# Substitutions in a nanobody modelled against an anti-sigma factor antagonist

The starting design is a nanobody (VHH) that sits against strands and adjoining loops of the target, an anti-sigma factor antagonist. All structures and binding outcomes here come from prediction rather than measurement.

Target: MAEQPAPREQLTATVTVHATVAHLHLSGELDMDTVPDVEAAVRTAFLGHPRIIIIEASALSFCDCAGLGALLRASRRITDTGGVFHLENPSPRLVRLAALTGTSAALGLAAPLSPPRQEPRVDAPAIGAGR

Starting design: QVQLQESGGGLVQAGGSLRLSCAVSGITIRKNGFYWYRQAPGKQRELVAIIFRGGPRYYADSAKGRFTISRDNTKNTVYLQMDNLKPEDTAVYYCNAYRGGDNYWGQGTQVTVSS

Computed backbone of the complex, before any changes:
């Protein structure tokens, strides 16, 4: 019975916009069957011409490679405009999937050692002093 | 019951500096991202700066190079250091958190920059 429609609450994607910040709160399972729901939410977010897309993933219980692809397309779309993509509270499984597929940086999940960036000063404690 | 309370606003001459504070209760600030917005009279609210949960920071173009967002986990407080202030920075400044699909706002603090 693979052709049955997905249950109504398999994925919920809620868009909230304040100024240039668009939050997409994802709840449920993101896979081939629910990718269209996420892509519709992304299109809605882009109506506001955001500078930042933030995906809140704390309630995202499942994400496969099709779902990852949808997140990557959203990331590419905002970064192509000079904006920023950020993924908040991804599950450990999603983090591992991104690492296995080499896509962590595109999702904003990895801060690997790279050339110095133009970031503000970080207020970190003097860690070496306590060794 | 997340609560945010801004302070540190006031009147300052152009070129001066102010540090805004956002006292946070109901959540540990290390585990959440925080936002500063501002709204000038007759204008729409605009983003100023973000500090994400993991530490990365974002600044609107109008704030880059002049403003710094930071936090002090021991005081559970988020800060906005504003340097080289200009009259166009005059606005009510709001601290904001997004958590679990909900937005939480402080009451705002007025910043007025005289020429």
């Amino acid at each position: 019975m693979a052709e049955q429609p997905a249950p109504r609450e398999q994925l919920t994607a809620t868009v909230t916009v304040h100024a240039t910040v668009a939050h997409l709160h994802l709840s449920g399972e993101l896979d081939m069957d629910t990718v269209p729901d996420v892509e519709a939410a992304v299109r809605t977010a882009f109506l506001g011409h955001p500078r930042i897309i933030i995906i809140e993933a704390s309630a995202l219980s499942f994400c496969d490679c099709a779902g990852l692809g949808a997140l990557l397309r959203a990331s590419r779309r905002i970064t192509d405009t000079g904006g920023v993509f950020h993924l908040e509270n991804p599950s450990p499984r999603l983090v591992r999937l991104a690492a296995l597929t080499g896509t962590s940086a595109a999702l904003g999940l990895a801060a690997p050692l790279s050339p110095p960036r133009q970031e503000p000063r970080v207020d970190a404690p003097a860690i070496g002093a306590g060794r | 019951q997340v609560q945010l309370q801004e302070s540190g606003g006031g009147l300052v001459q152009a070129g001066g500096s102010l540090r805004l504070s956002c006292a946070v209760s109901g959540i540990t600030i290390r585990k959440n991202g925080f936002y500063w917005y501002r709204q000038a009279p007759g204008k729409q609210r605009e983003l100023v700066a973000i500090i994400f949960r993991g530490g990365p920071r974002y600044y609107a173009d109008s704030a880059k190079g002049r403003f710094t967002i930071s936090r002090d986990n021991t005081k559970n407080t988020v800060y906005l250091q504003m340097d080289n202030l200009k009259p166009e920075d005059t606005a009510v400044y709001y601290c904001n958190a997004y958590r679990g699909g909900d937005n939480y706002w402080g009451q705002g603090t007025q910043v007025t920059v005289s020429s």

Numbering is sequential along each chain, not by an antibody scheme. The binder's Tyr35 and Tyr98 lie against target His23, while its Ile50, Phe52 and Tyr58 cover a patch formed by target Ile52, Ile54, Val84 and His86. Framework residues Tyr37, Leu47 and Trp105 meet the target's His18, Ala19 and Val21. Each round modifies the incumbent, the best design so far.

Round 1. Asn103His replaces a CDR3 residue that hydrogen-bonds to target His18. Relative to the starting design, it makes the predicted interaction stronger, and it is kept. The pose shifts, and His103 hydrogen-bonds to target Thr16 while packing against Thr16, His18 and His23. The imidazole probably suits this strand surface because it offers a flat ring as well as polar atoms.

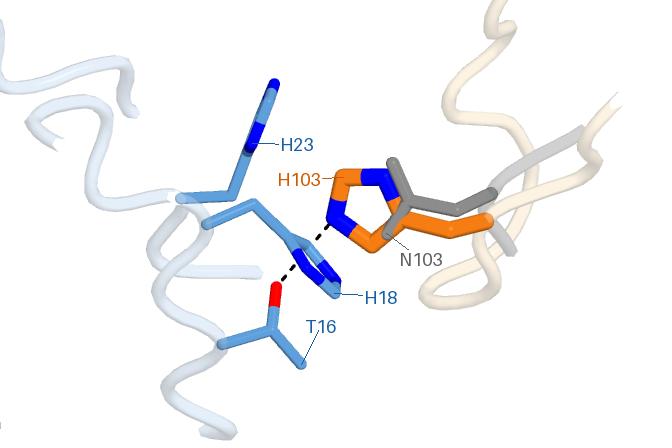
Asn103His near target Thr16, His18 and His23, with the old side chain gray, the new one orange and target residues blue. Each close-up shows one of several predicted models, with close polar atoms joined by dashes; a bond that most other predictions lack is treated as absent in the text.

Round 2. Gly33Ser in CDR1 accompanies Arg53Asp in CDR2. Gly33 only grazes target Glu88, whereas Arg53 hydrogen-bonds to Glu88 through backbone and also bonds to and rests on target Asn89. The pair boosts predicted binding, and both are carried forward. In a shifted pose, Ser33 hydrogen-bonds to Glu88 through backbone and side chain, Asp53 bonds to target His86 and the Asn89 backbone, and binder Ile50 settles against target Ile52. These bonds may outweigh having Asp53 near the like-charged Glu88, but neither substitution can be credited alone.

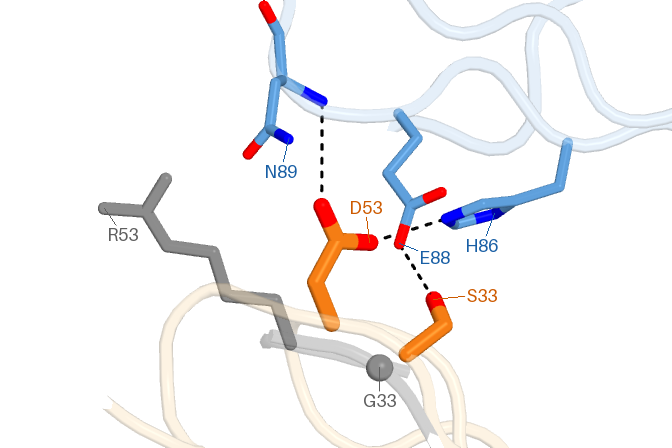
Gly33Ser and Arg53Asp near target His86, Glu88 and Asn89.

Round 3. Asn32Lys and Tyr35Trp both alter CDR1. Asn32 brushes target Glu88, while Tyr35 hydrogen-bonds to target His23 and packs against His23 and Ile54. The variant is expected to bind much more weakly than the incumbent and is dropped. No reliable pose emerges. Tryptophan may fit poorly where the tyrosine sat, although the lysine could also contribute.

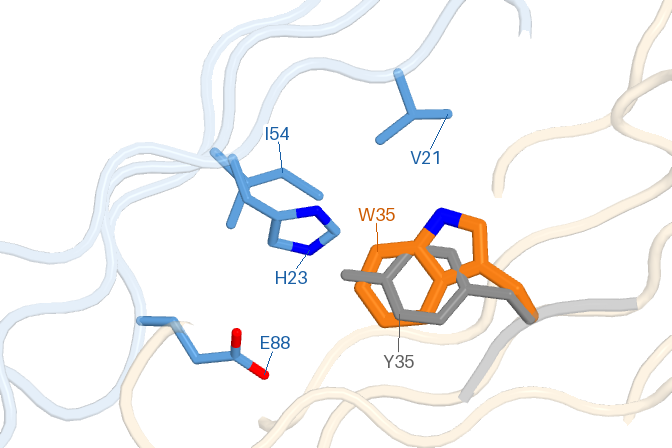
Tyr35Trp, overlaid on the incumbent's pose, near target Val21, His23, Ile54 and Glu88.

Round 4. Tyr35His is paired with Tyr98Gln in CDR3. Both tyrosines lie on target His23, with Tyr35 also reaching Ile54 and Tyr98 reaching Glu56. The pair amounts to a large downgrade in predicted binding and is set aside. The model cannot place the binder with confidence. Loss of aromatic surface around His23 is a plausible cause, though the share of each substitution is unknown.

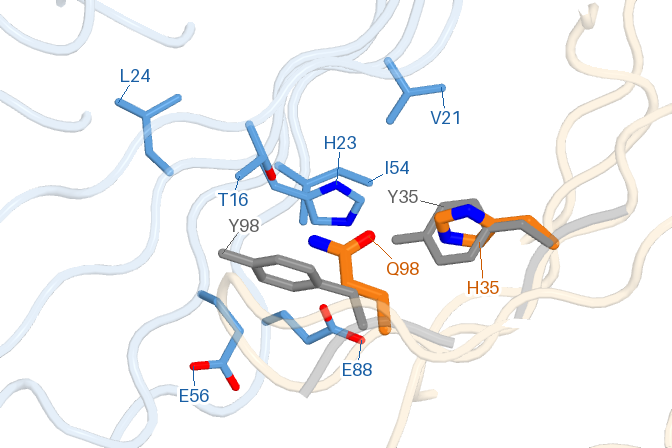
Tyr35His and Tyr98Gln, overlaid on the incumbent's pose, near target His23, Ile54 and Glu56.

Round 5. Arg57Thr changes a CDR2 residue in faint contact with Arg131 at the target's C-terminus. In predicted binding it is roughly neither a gain nor a loss, so the incumbent stays. Thr57 has no persistent target contact, suggesting that the arginine's touch contributes little.

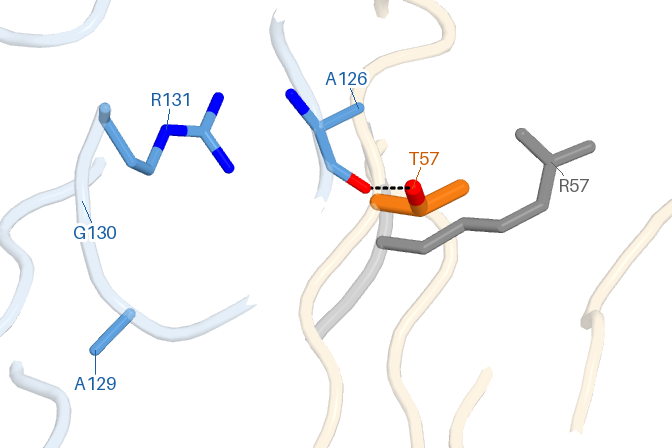
Arg57Thr near target Ala126, Ala129, Gly130 and Arg131.

Round 6. Asp53Tyr replaces the CDR2 carboxylate that sits near target Glu88 and bonds to His86 and the Asn89 backbone. Its computed effect on binding is a reduction, and Asp53 stays. The pose moves, Tyr53 only skims Glu88 and Asn89, and binder Ser33 loses its backbone bond to Glu88. Removing the like charge apparently does not repay the lost hydrogen bonds.

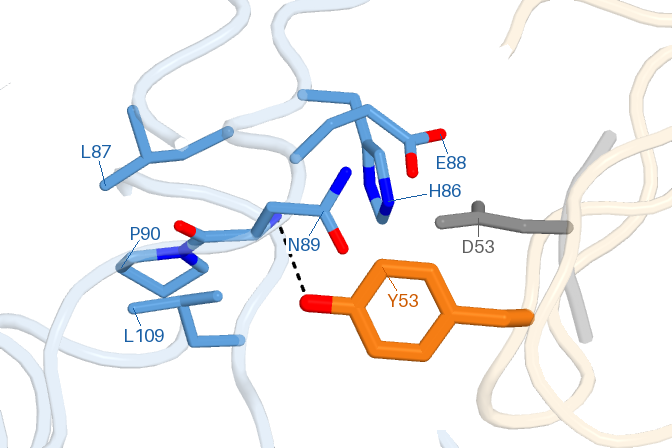
Asp53Tyr near target His86, Glu88 and Asn89.

Round 7. Gly55Tyr adds a ring at a CDR2 position with no consistent target contact. It makes the modelled interaction weaker and is not retained. Tyr55 packs against target Ala111, but the pose shifts, taking binder Asp53 away from Glu88 and breaking its bond to His86. The new packing seems to come at the expense of a more useful loop placement.

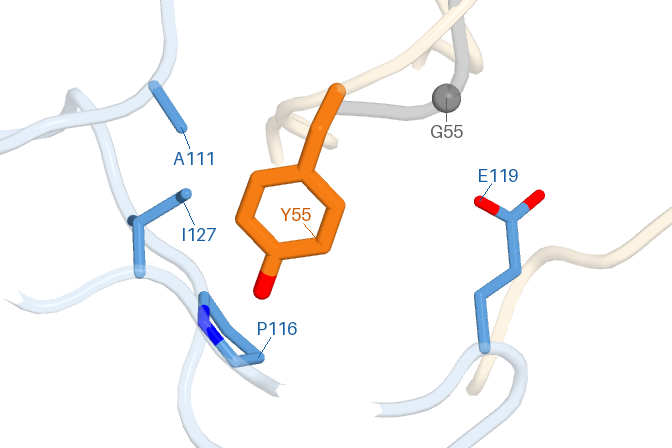
Gly55Tyr near target Ala111, Pro116, Glu119 and Ile127, with the incumbent overlaid on the new pose.

Round 8. Tyr35Asn alone replaces the CDR1 residue that bonds to target His23 and packs on His23 and Ile54. It sharply reduces predicted binding and is discarded. The pose changes somewhat, and Asn35 keeps no stable contact. This isolates position 35 and suggests that a short polar group cannot stand in for tyrosine's ring and reach.

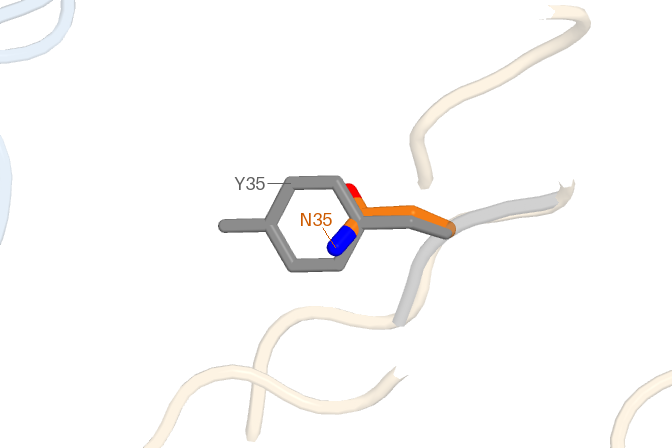
Tyr35Asn, with the incumbent overlaid on the new pose and no target residue close enough to draw.

Round 9. Tyr35Ile and Tyr98Val put branched aliphatic side chains in place of the tyrosines on target His23. The variant is predicted to bind far more weakly, leaving the incumbent unchanged. The binder adopts a different pose, with Ile35 on target Val84 and Val98 grazing Gly82 and Gly83. Hydrophobicity alone seems insufficient to hold the original site.

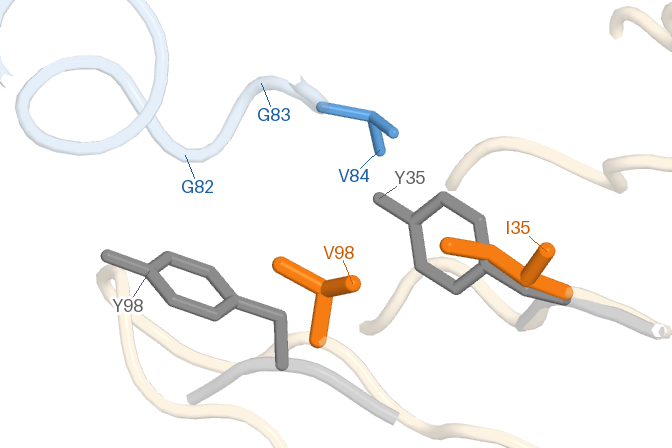
Tyr35Ile and Tyr98Val near target Gly82, Gly83 and Val84, with the incumbent overlaid on the new pose.

Round 10. Ser33Ala removes the CDR1 hydroxyl that bonds to target Glu88, and Phe52Leu removes the CDR2 ring lying on target Ile54 and His86. Together they are a severe downgrade in computed binding and are not kept. The docking is uncertain, and the lost hydroxyl, the lost ring or both could be responsible.

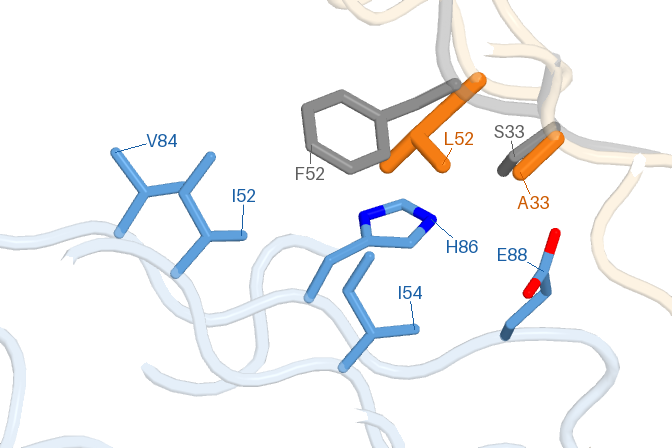
Ser33Ala and Phe52Leu, overlaid on the incumbent's pose, near target Ile54, His86 and Glu88.

Round 11. Ser33Met replaces the same partner of target Glu88, while Gly55Tyr again enlarges a position without steady contact. For predicted binding, this is a long step backward, and the incumbent stands. No dependable pose is found. Because Gly55Tyr alone is less damaging, methionine probably adds to the harm, being bulkier than serine and lacking its hydroxyl.

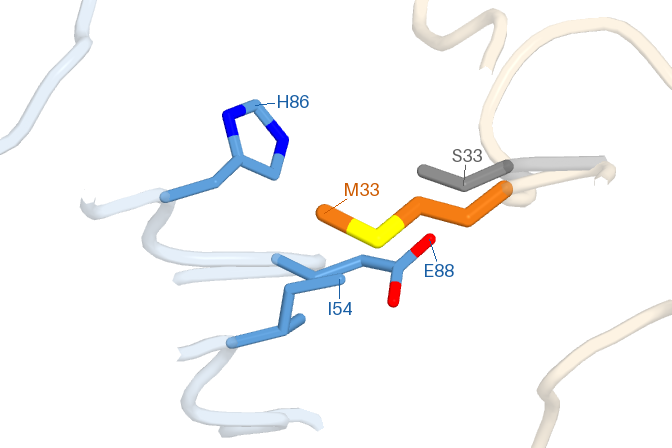
Ser33Met, overlaid on the incumbent's pose, near target Ile54, His86 and Glu88.

Round 12. Pro56Asp changes a CDR2 residue that makes no lasting target contact. The predicted effect on binding is a large reduction, so proline stays. Asp56 makes no lasting contact either, but binder Ser33 loses its backbone bond to target Glu88. The contacts hardly explain so large a drop; proline may help by restraining the loop.

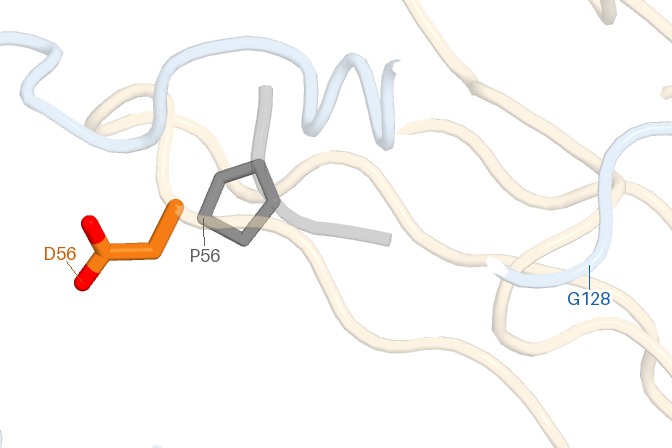
Pro56Asp near target Gly128.

Round 13. Gly101Leu alters a CDR3 residue with a backbone hydrogen bond to target His25. It makes the predicted interaction weaker and is dropped. Leu101 packs against target Thr14 and His25, and binder Asp61 gains a salt bridge to target Arg51. However, the backbone bond disappears, as does the packing of binder His103 on target His23. Glycine may permit a loop shape that is worth more than the added contacts.

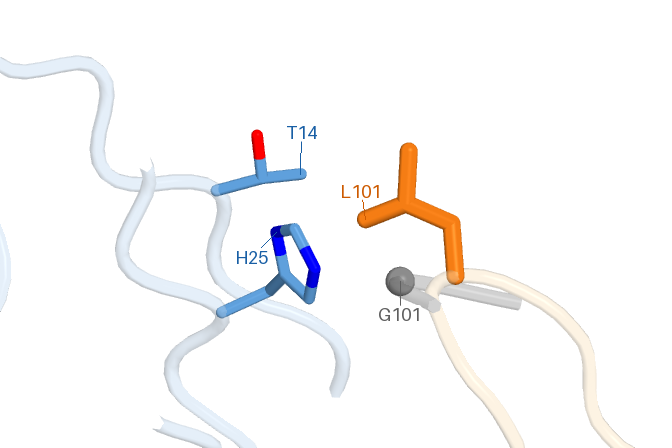
Gly101Leu near target Thr14 and His25.

Round 14. Phe52Gln places an amide where the CDR2 ring rests on target Ile54 and His86. It greatly reduces computed binding and is not adopted. The binder has no well-defined placement. Together with the leucine-containing variant, this suggests that the patch favors a flat aromatic side chain.

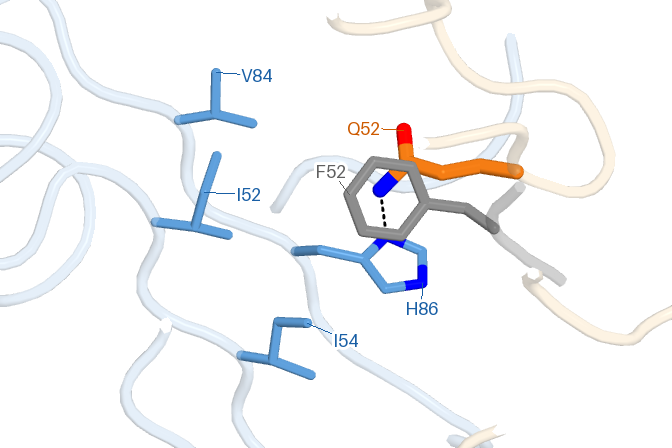
Phe52Gln, overlaid on the incumbent's pose, near target Ile52, Ile54, Val84 and His86.

Round 15. Gly54Asn adds a side chain at a CDR2 position that does not regularly touch the target. The variant is expected to bind more strongly and becomes the incumbent. Asn54 hydrogen-bonds to the backbone of target Gly108. Its small amide probably reaches this loop without displacing neighboring contacts.

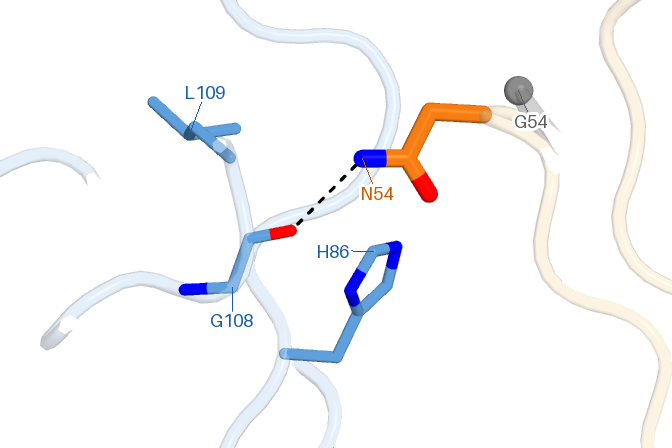
Gly54Asn near target His86, Gly108 and Leu109, with the previous design overlaid on the new pose.

The best design overall carries Gly33Ser, Arg53Asp, Gly54Asn and Asn103His. Its interface is modelled with confidence, and its predicted binding is far better than that of the starting design.

Final design: QVQLQESGGGLVQAGGSLRLSCAVSGITIRKNSFYWYRQAPGKQRELVAIIFDNGPRYYADSAKGRFTISRDNTKNTVYLQMDNLKPEDTAVYYCNAYRGGDHYWGQGTQVTVSS

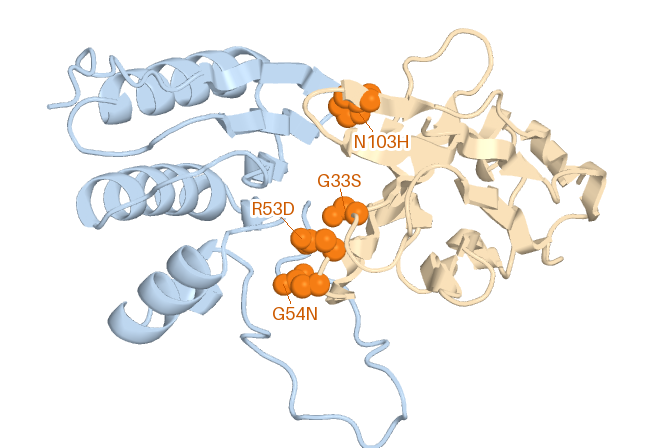
The final complex, with the target pale blue, the binder pale orange and the side chains that differ from the start as orange spheres.

For this target, the predictions favor an aromatic core: binder Tyr35 on target His23 and Ile54, and binder Phe52 on target Ile54 and His86. Tyr98 probably belongs to that core, although it is never changed alone. The binder's Tyr37, Leu47, Ile50, Tyr58 and Trp105 supply further packing but remain untested.

Around the core, the predictions favor compact hydrogen-bonding side chains: binder Ser33 for target Glu88, Asp53 for His86 and the Asn89 backbone, Asn54 for the Gly108 backbone, and His103 for Thr16, with its ring against His18 and His23. Position 57 tolerates threonine. They disfavor replacing the core aromatics, placing bulky side chains at binder positions 33, 53, 55 or 101, and exchanging Pro56 for aspartate.